What a nanobody needs to hold one face of tropinone reductase I: a mutant-by-mutant walkthrough

The target is tropinone reductase I from Pentapetalae, a plant enzyme of tropane alkaloid metabolism; the chain used here may be only one domain of it. The binder is a nanobody, a single antibody domain that makes its contacts through three loops, CDR1 to CDR3. Residues are numbered straight along each chain, not by an antibody scheme. Every structure and every verdict on binding below was computed; nothing was measured at the bench.

Target sequence: MAQEGNGNSSRCSSHNGDNGNRWSLQGMTALVTGGTKGIGHAVVEELARLGATVYTCSRNEAEINECLKDWKSKGFRVAGSACDVSSKSEREKLMFAVSSVFHGKLNILVSLTRP

Starting nanobody sequence: QVQLVESGGGLVQAGGSLRLSCAVSGRTFSTLDMGWFRQAPGKEREFVAGIGRDGGSTYVADSAKGRFTISRDNAKNSVYLQMDSLKPEDTALYYCAALHIYFTEIIPDPALYSYWGQGTQVTVSS

The two are predicted to dock like this:
Amino acid sequence: MAQEGNGNSSRCSSHNGDNGNRWSLQGMTALVTGGTKGIGHAVVEELARLGATVYTCSRNEAEINECLKDWKSKGFRVAGSACDVSSKSEREKLMFAVSSVFHGKLNILVSLTRP
Amino acid sequence: QVQLVESGGGLVQAGGSLRLSCAVSGRTFSTLDMGWFRQAPGKEREFVAGIGRDGGSTYVADSAKGRFTISRDNAKNSVYLQMDSLKPEDTALYYCAALHIYFTEIIPDPALYSYWGQGTQVTVSS
């Protein structure tokens, strides 16, 4: 029997008898601004749990490092950097980093900051 | 603001060893992932080894795997590259670089590293 295990999702995606979960974000990339607290934190976790690689940011570098360290310990594929999204120059640096980390592919954008 | 100063390069015979050091200042070292890159004359700068800010994540390029070891000492704000079993093809200018972006994997792409040292020359004679 051929098992999926390389980069392909034959046989109707994953088969391992999970609770009928038909939704997978494996191979997807996401940027979530404001992902270190509240709703943003939950969004990052859920997207990563579904298999996405998630880039997040916040103004507070210490919070970013703490969250990303915790998420890494849970096996999630995550990235992040400090960014004040109200600053045009910082937004431009963020988008360059996101594009580079994701090799030019961004599938999902969740913006949780007001400015 | 972040300054990186490499040391430890020199001339060594094939089969020998060198230890490169990189002292980091101007930013909280524990928030930086670190990498070593090298560039031989006429070639593109290439990734050699990287180490995450937690010290537990490391990655060494295939050309150096088994011969080079990267480590860091957060108390001394320093990162090290132990280079054993050196070969003439290891001859290059070796750069220390710092990355403020966190990622769960080591990033080998030099374009994402924001801070660079001036480099230290390693020459391996046959």

The site on the target combines a helical stretch (Glu61, Asn65, Leu68, Trp71, Lys72) with strand residues (Thr53, Tyr55, Arg77, Val78, Ala79, Gly80) and a second helical patch (Ala97, Ser100, Val101). It is greasy in the middle, with charged Lys72, Arg77 and Glu61 around it. In the starting model, the binder's CDR3 did most of the work. Its Phe103 sat against Thr53, Val78, Ala79 and Val101, its Glu105 formed a salt bridge with Arg77, and the backbones of its Tyr102 and Thr104 hydrogen-bonded to those of Gly80 and Val78. From CDR2, Asp54 paired with Lys72. Each mutant below was built on the working design of the moment.

Once Tyr102→Gln/Phe103→Leu/Glu105→Tyr was introduced into CDR3, the predicted interaction between this binder and the target weakened greatly. Tyr102 had covered Leu68 and Lys72, Phe103 had filled the greasy centre, and Glu105 had paired with Arg77. The model found no reliable placement for the mutant. Losing the negative charge opposite Arg77 may have contributed, but the three substitutions can't be separated. The starting nanobody stayed the working design.

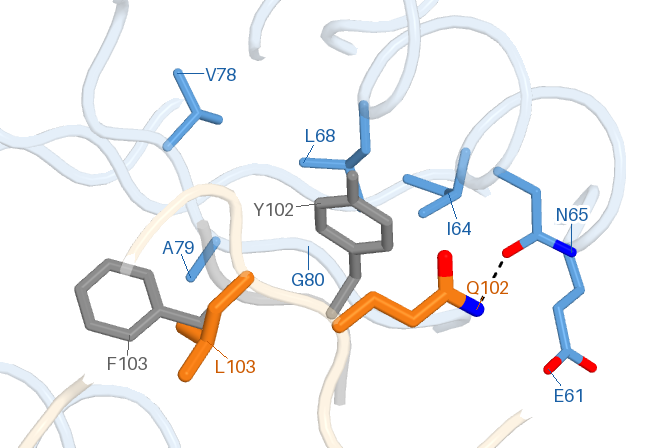
Close-up of Tyr102→Gln and Phe103→Leu, with the old side chains in gray, the new ones in orange and target residues including Asn65, Leu68, Val78 and Gly80 in blue. These views use one predicted model apiece and draw its polar contacts as dashes; a bond that most other predictions lack is treated as absent in the text.

Tyr102→His/Thr104→Ser/Leu112→Ile is worth a look, because it was predicted to impair binding to the target badly. All three sit in CDR3. Tyr102 had lain over Leu68 and Lys72, Thr104 had touched Lys72, Arg77 and Val78, and Leu112 had rested on Ala97 and Ser100. These are modest swaps, yet the mutant's docking could not be modelled with any confidence, so there are no new contacts to explain the drop. The working design was unchanged.

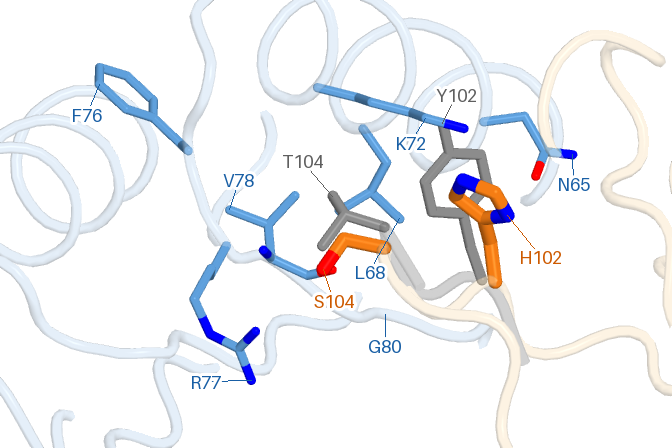
Close-up of Tyr102→His and Thr104→Ser, the mutant laid onto the earlier design's pose, with target residues including Leu68, Lys72, Val78 and Gly80.

After Asp54→Gly/Ile107→Gln/Ala111→Ser, the predicted affinity for the target was about the same. Asp54's salt bridge with Lys72 disappeared, while Ile107 and Ala111 had only grazed Val101 and Phe96 to begin with. Elsewhere in the binder, Tyr102 reached Asn65, and Thr104 gained Trp71 and a side-chain hydrogen bond to the backbone of Phe76, while Phe103 let go of Thr53 and Val78. Those gains may have offset the lost charge pair. With no clear advantage, the mutant was not carried forward.

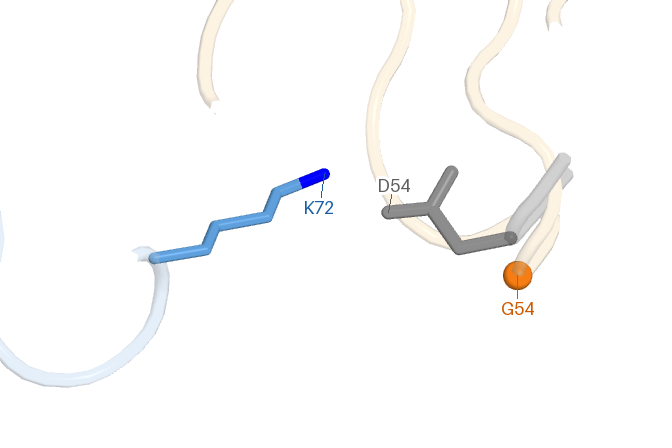
Close-up of Asp54→Gly beside the target's Lys72.

Phe103→Asn/Ile107→Phe/Leu112→Trp: a much worse binder, by prediction. Phe103 had been buried among Thr53, Val78, Ala79 and Val101 of the target, and Leu112 had covered Ala97 and Ser100. No trustworthy pose came out for the mutant. A polar Asn is a poor match for that greasy pocket, which is a plausible reason, though the two bulkier side chains arrived at the same time. The starting nanobody was kept.

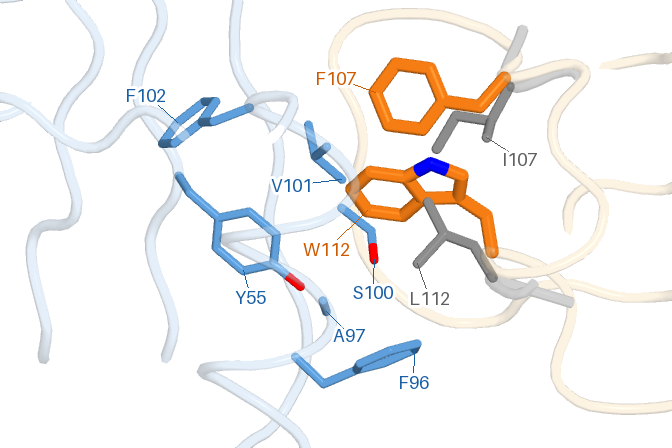
Close-up of Leu112→Trp and Ile107→Phe, the mutant laid onto the earlier design's pose, near target residues including Tyr55, Ala97, Ser100 and Val101.

Once Thr31→Asp/Asp54→Ser/Glu105→Asp was introduced, the modelled interaction between this binder and the target weakened greatly. Thr31, in CDR1, had lightly touched Glu61 and Asn65; Asp54 and Glu105 had held Lys72 and Arg77. The mutant's position on the target was left uncertain. Asp31 would bring a negative charge towards the target's Glu61, which may have hurt. Asp105 kept its charge on a shorter side chain, but its own effect can't be isolated. The working design stood.

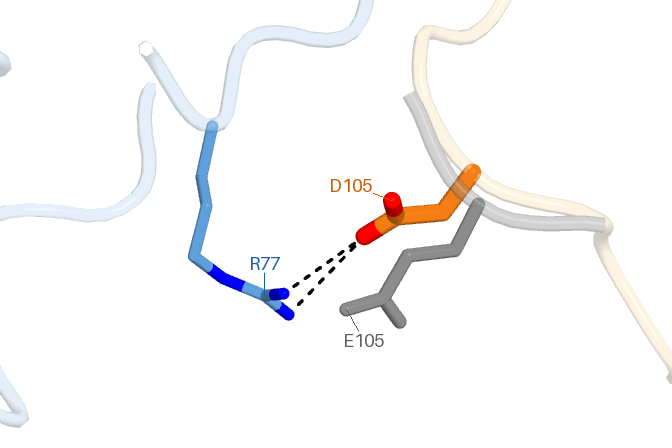
Close-up of Glu105→Asp beside the target's Arg77.

Tyr102→Gln/Glu105→Trp/Ile107→Gln is worth a look, because it was predicted to improve binding to the target by a large margin. Gln102 hydrogen-bonded to Asn65, still touched Leu68 and kept its backbone bond to Gly80. Trp105 gave up the salt bridge with Arg77 but lay across Thr53, Arg77 and Val78, while Gln107 made no lasting contact. Thr104 also gained Leu68, Trp71 and a side-chain hydrogen bond to the backbone of Phe76; Arg53 lost its bond to Asn65. The broad aromatic surface of Trp105 probably suited this patch, though the gain belongs to the set. This mutant became the working design.

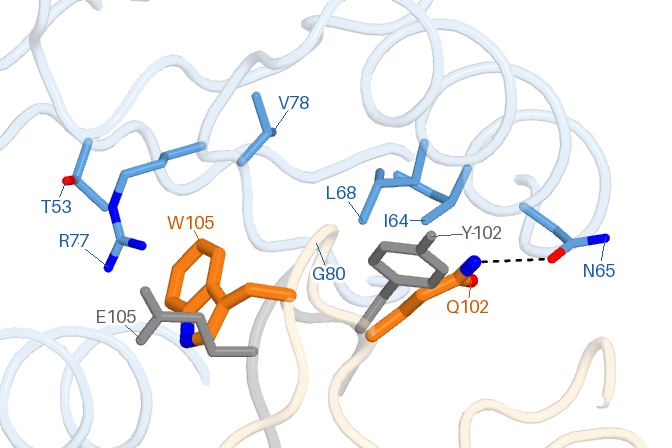
Close-up of Tyr102→Gln and Glu105→Trp, with target residues including Thr53, Asn65, Leu68, Arg77 and Val78.

After Phe103→Ile/Thr104→Ile/Leu112→Asn, the predicted affinity for the target was far lower. Phe103 now rested on Ala79 and Val101, and Leu112 on Ser100 and Val101. Thr104 sat among Leu68, Trp71, Lys72 and Val78, its side chain hydrogen-bonding to the backbones of Phe76 and Val78. The mutant gave no dependable pose. Ile104 can't make those side-chain hydrogen bonds, a likely part of the cost. The working design was retained.

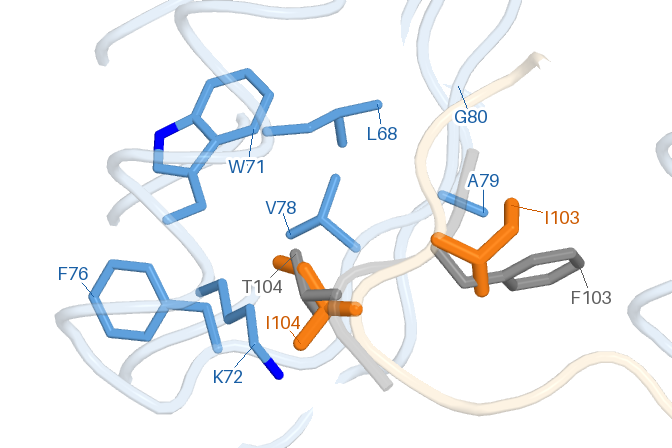
Close-up of Thr104→Ile and Phe103→Ile, with target residues including Leu68, Trp71, Phe76, Val78 and Ala79.

Gly52→Ser/Gly55→Asp/Pro108→Arg: a better binder, by prediction. Both glycines sit in CDR2 and had made no steady contact. Ser52 now hydrogen-bonded to the target's Lys72, and Asp55 formed a salt bridge with it, alongside the existing Asp54. Arg108, in CDR3, touched nothing consistently. Extra negative charge facing a lysine is sensible chemistry and probably helped, although the substitutions were not tested singly. This mutant became the working design.

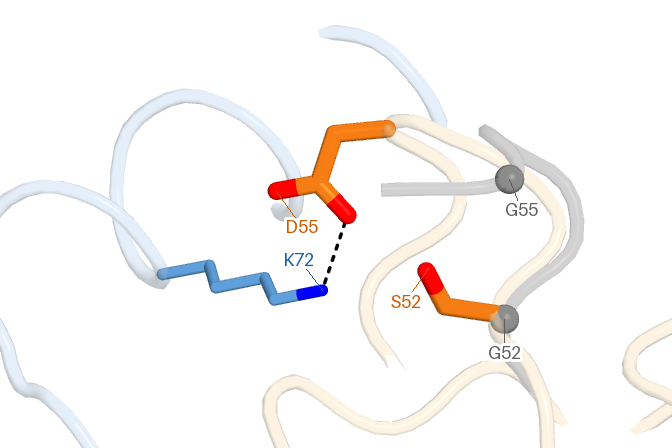
Close-up of Gly52→Ser and Gly55→Asp around the target's Lys72.

Once Ser52→Arg/Asp55→Glu/Phe103→Glu was introduced, the predicted interaction between this binder and the target weakened greatly. Arg52 lay against Lys72, placing two positive charges together. Glu55 only brushed Lys72, and the contacts from Asp54 and Ser57 to that lysine were lost. Glu103 kept Ala79 but lost Val101. Arg27 did pair with Glu61, and Trp105 reached Ala79 and Val101, without rescuing the result. Charge repulsion at Lys72 is a fair suspect, alongside the charge placed in the greasy pocket. The working design was kept.

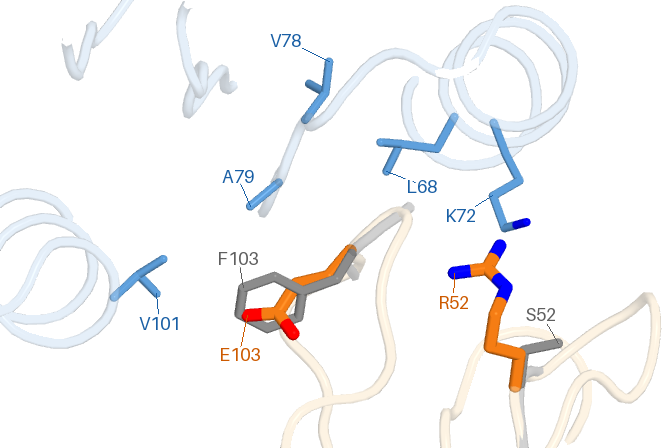
Close-up of Phe103→Glu and Ser52→Arg, with target residues including Lys72, Val78, Ala79 and Val101.

Asp55→Tyr/Gln102→Ser/Leu112→Gly is worth a look, because it was predicted to impair binding to the target, plainly though not drastically. Tyr55 lost the salt bridge with Lys72. Ser102 kept Leu68 and the backbone bond to Gly80 but not Asn65, to which Arg53 now hydrogen-bonded instead. Gly112 left Ser100 and Val101 uncovered, as expected of a residue with no side chain to offer. Which loss mattered most is open. The working design was unchanged.

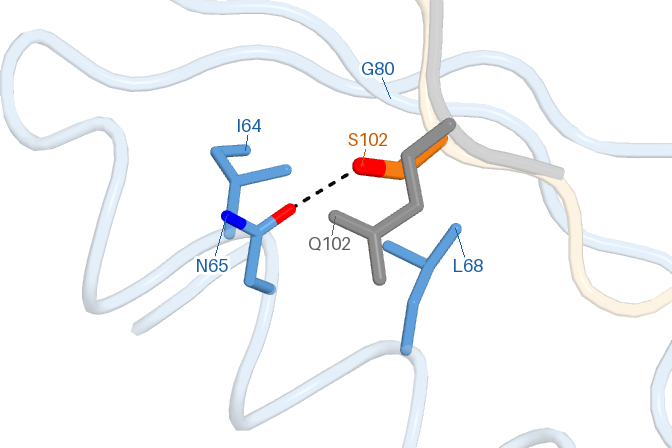
Close-up of Gln102→Ser, with the target's Ile64, Asn65, Leu68 and Gly80.

After Thr31→Val/Ile101→Phe/Gln102→Ala, the modelled affinity for the target was far lower. Val31 lost a faint touch on Glu61, Phe101 exchanged Tyr55 for Ala97, and Ala102 kept Leu68 and the Gly80 backbone bond while losing Asn65. Those are small changes for so large a drop, and the contacts don't really explain it. The working design stayed put.

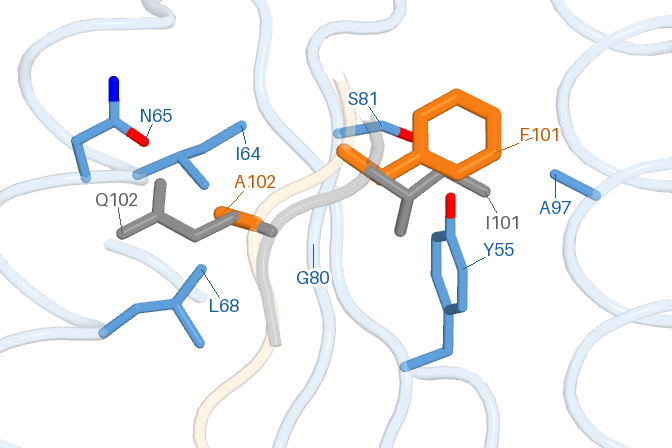
Close-up of Gln102→Ala and Ile101→Phe, with target residues including Tyr55, Asn65, Leu68, Gly80 and Ala97.

Ser57→Arg/Ile101→Asn/Thr104→Asp: a much worse binder, by prediction. Ser57 had hydrogen-bonded to Lys72, Ile101 had rested on Tyr55, and Thr104 had been wedged between the target's helix and strand. The model lost track of where the mutant sits. Arg57 would bring positive charge towards Lys72, a reasonable suspicion, but the other two changes can't be excluded. The working design was retained.

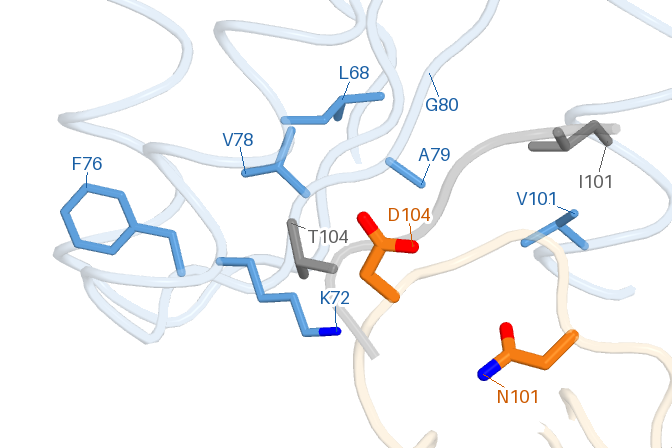
Close-up of Thr104→Asp and Ile101→Asn, with target residues including Leu68, Lys72, Phe76 and Val78.

Once Thr104→Ile/Trp105→Tyr/Asp109→Pro was introduced, the predicted interaction between this binder and the target weakened greatly. Before, Trp105 had covered Thr53, Arg77 and Val78, and Asp109 had hydrogen-bonded to His103 of the target. No pose could be relied on afterwards. Pro109 has no side-chain group to restore the His103 bond, and Ile104 again lacks a hydroxyl; either may have contributed. The working design stood.

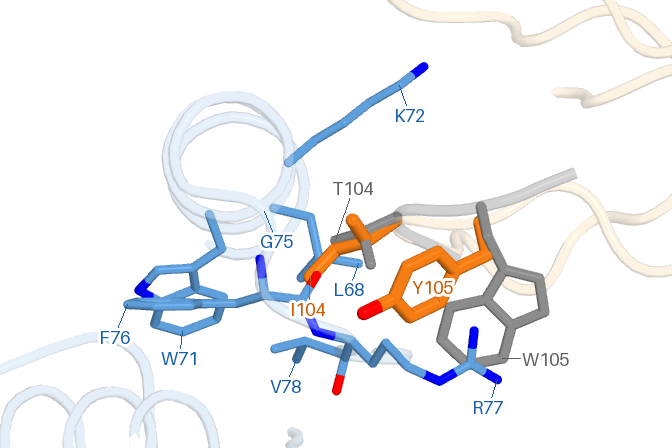
Close-up of Thr104→Ile and Trp105→Tyr, the mutant laid onto the earlier design's pose, with target residues including Leu68, Trp71, Phe76, Arg77 and Val78.

Thr31→Ser/Ile101→Leu/Thr104→Arg is worth a look, because it was predicted to impair binding to the target severely. The first two are mild swaps at the edge of Glu61 and at Tyr55. Arg104 is the drastic one, putting a long, positively charged side chain where compact Thr104 had sat near Lys72. That is the likelier problem, but the mutant's placement was too uncertain to show it. The working design was kept.

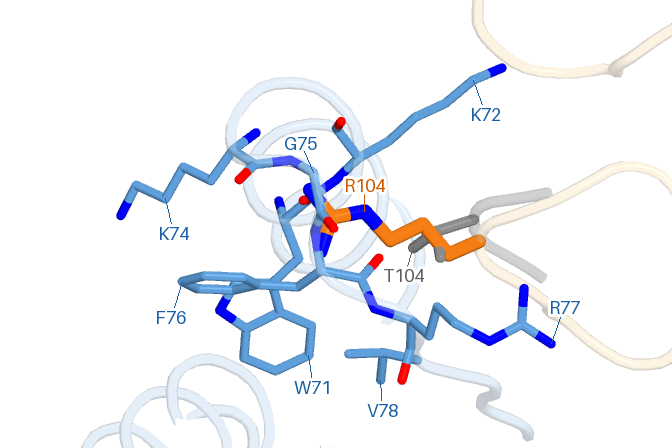
Close-up of Thr104→Arg, the mutant laid onto the earlier design's pose, with target residues including Trp71, Lys72, Phe76, Arg77 and Val78.

After Ser52→Asp/Thr104→Gln/Asp109→Ser, the predicted affinity for the target was far lower. Ser52 had bonded to Lys72, Thr104 to the backbones of Phe76 and Val78, and Asp109 to His103. The mutant again had no well-defined pose. Gln104 is polar but larger than Thr, so size may be the trouble there; Asp52 at least has a charge that should suit Lys72. The working design was not replaced.

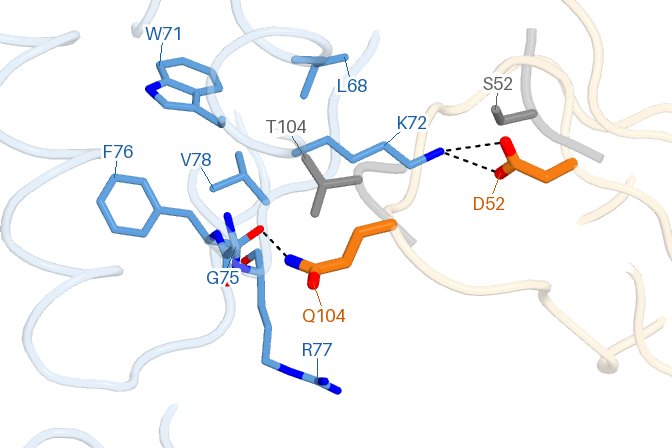
Close-up of Thr104→Gln and Ser52→Asp, with target residues including Leu68, Trp71, Lys72, Phe76 and Val78.

The overall best was therefore the mutant carrying Gly52→Ser/Gly55→Asp/Pro108→Arg on top of Tyr102→Gln/Glu105→Trp/Ile107→Gln. It was predicted to bind far better than the starting nanobody, with a confidently modelled interface.

Final nanobody sequence: QVQLVESGGGLVQAGGSLRLSCAVSGRTFSTLDMGWFRQAPGKEREFVAGISRDDGSTYVADSAKGRFTISRDNAKNSVYLQMDSLKPEDTALYYCAALHIQFTWIQRDPALYSYWGQGTQVTVSS

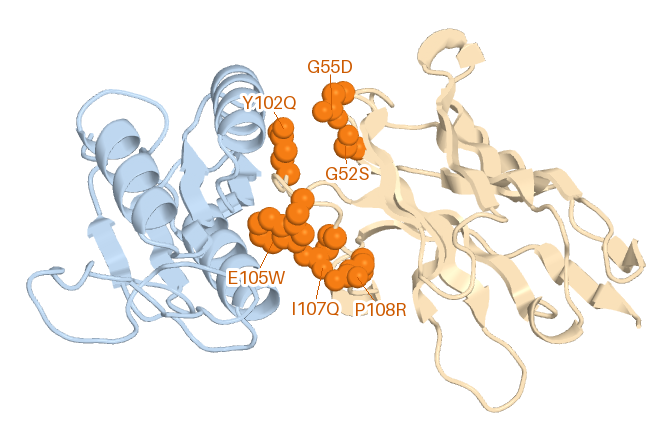
The whole final complex, target in pale blue and binder in pale orange, with the side chains that differ from the start shown as orange spheres.

So what does this target want? The predictions favor a CDR3 that fills the groove between helix and strand. At 104 they favor Thr, compact and able to hydrogen-bond; Ser, Ile, Asp, Arg and Gln all appeared in much weaker mutants, always with other changes. At 103, keep Phe against Ala79 and Val101: Leu, Ile, Asn and Glu each came with a large loss. At 105, Trp looks best over Thr53, Arg77 and Val78; Tyr fared badly in company, so an aromatic ring alone is no guarantee. At 102, Gln can reach both Asn65 and Leu68, and the shorter Ser and Ala lost Asn65. Leu112 and Ile101 are best left as greasy cover for Ser100/Val101 and Tyr55, and Asp109 for His103, though none was tested alone.

Around Lys72, the predictions favor small polar or negative CDR2 side chains: Ser52, Asp54, Asp55 and Ser57. No single one is proven essential, since losing Asp54 in the starting design cost little in its set. Avoid adding positive charge there, and avoid charge in the pocket that holds Phe103. Positions 107 and 108 made no steady contact in the final design, so they look like poor places to seek direct gains.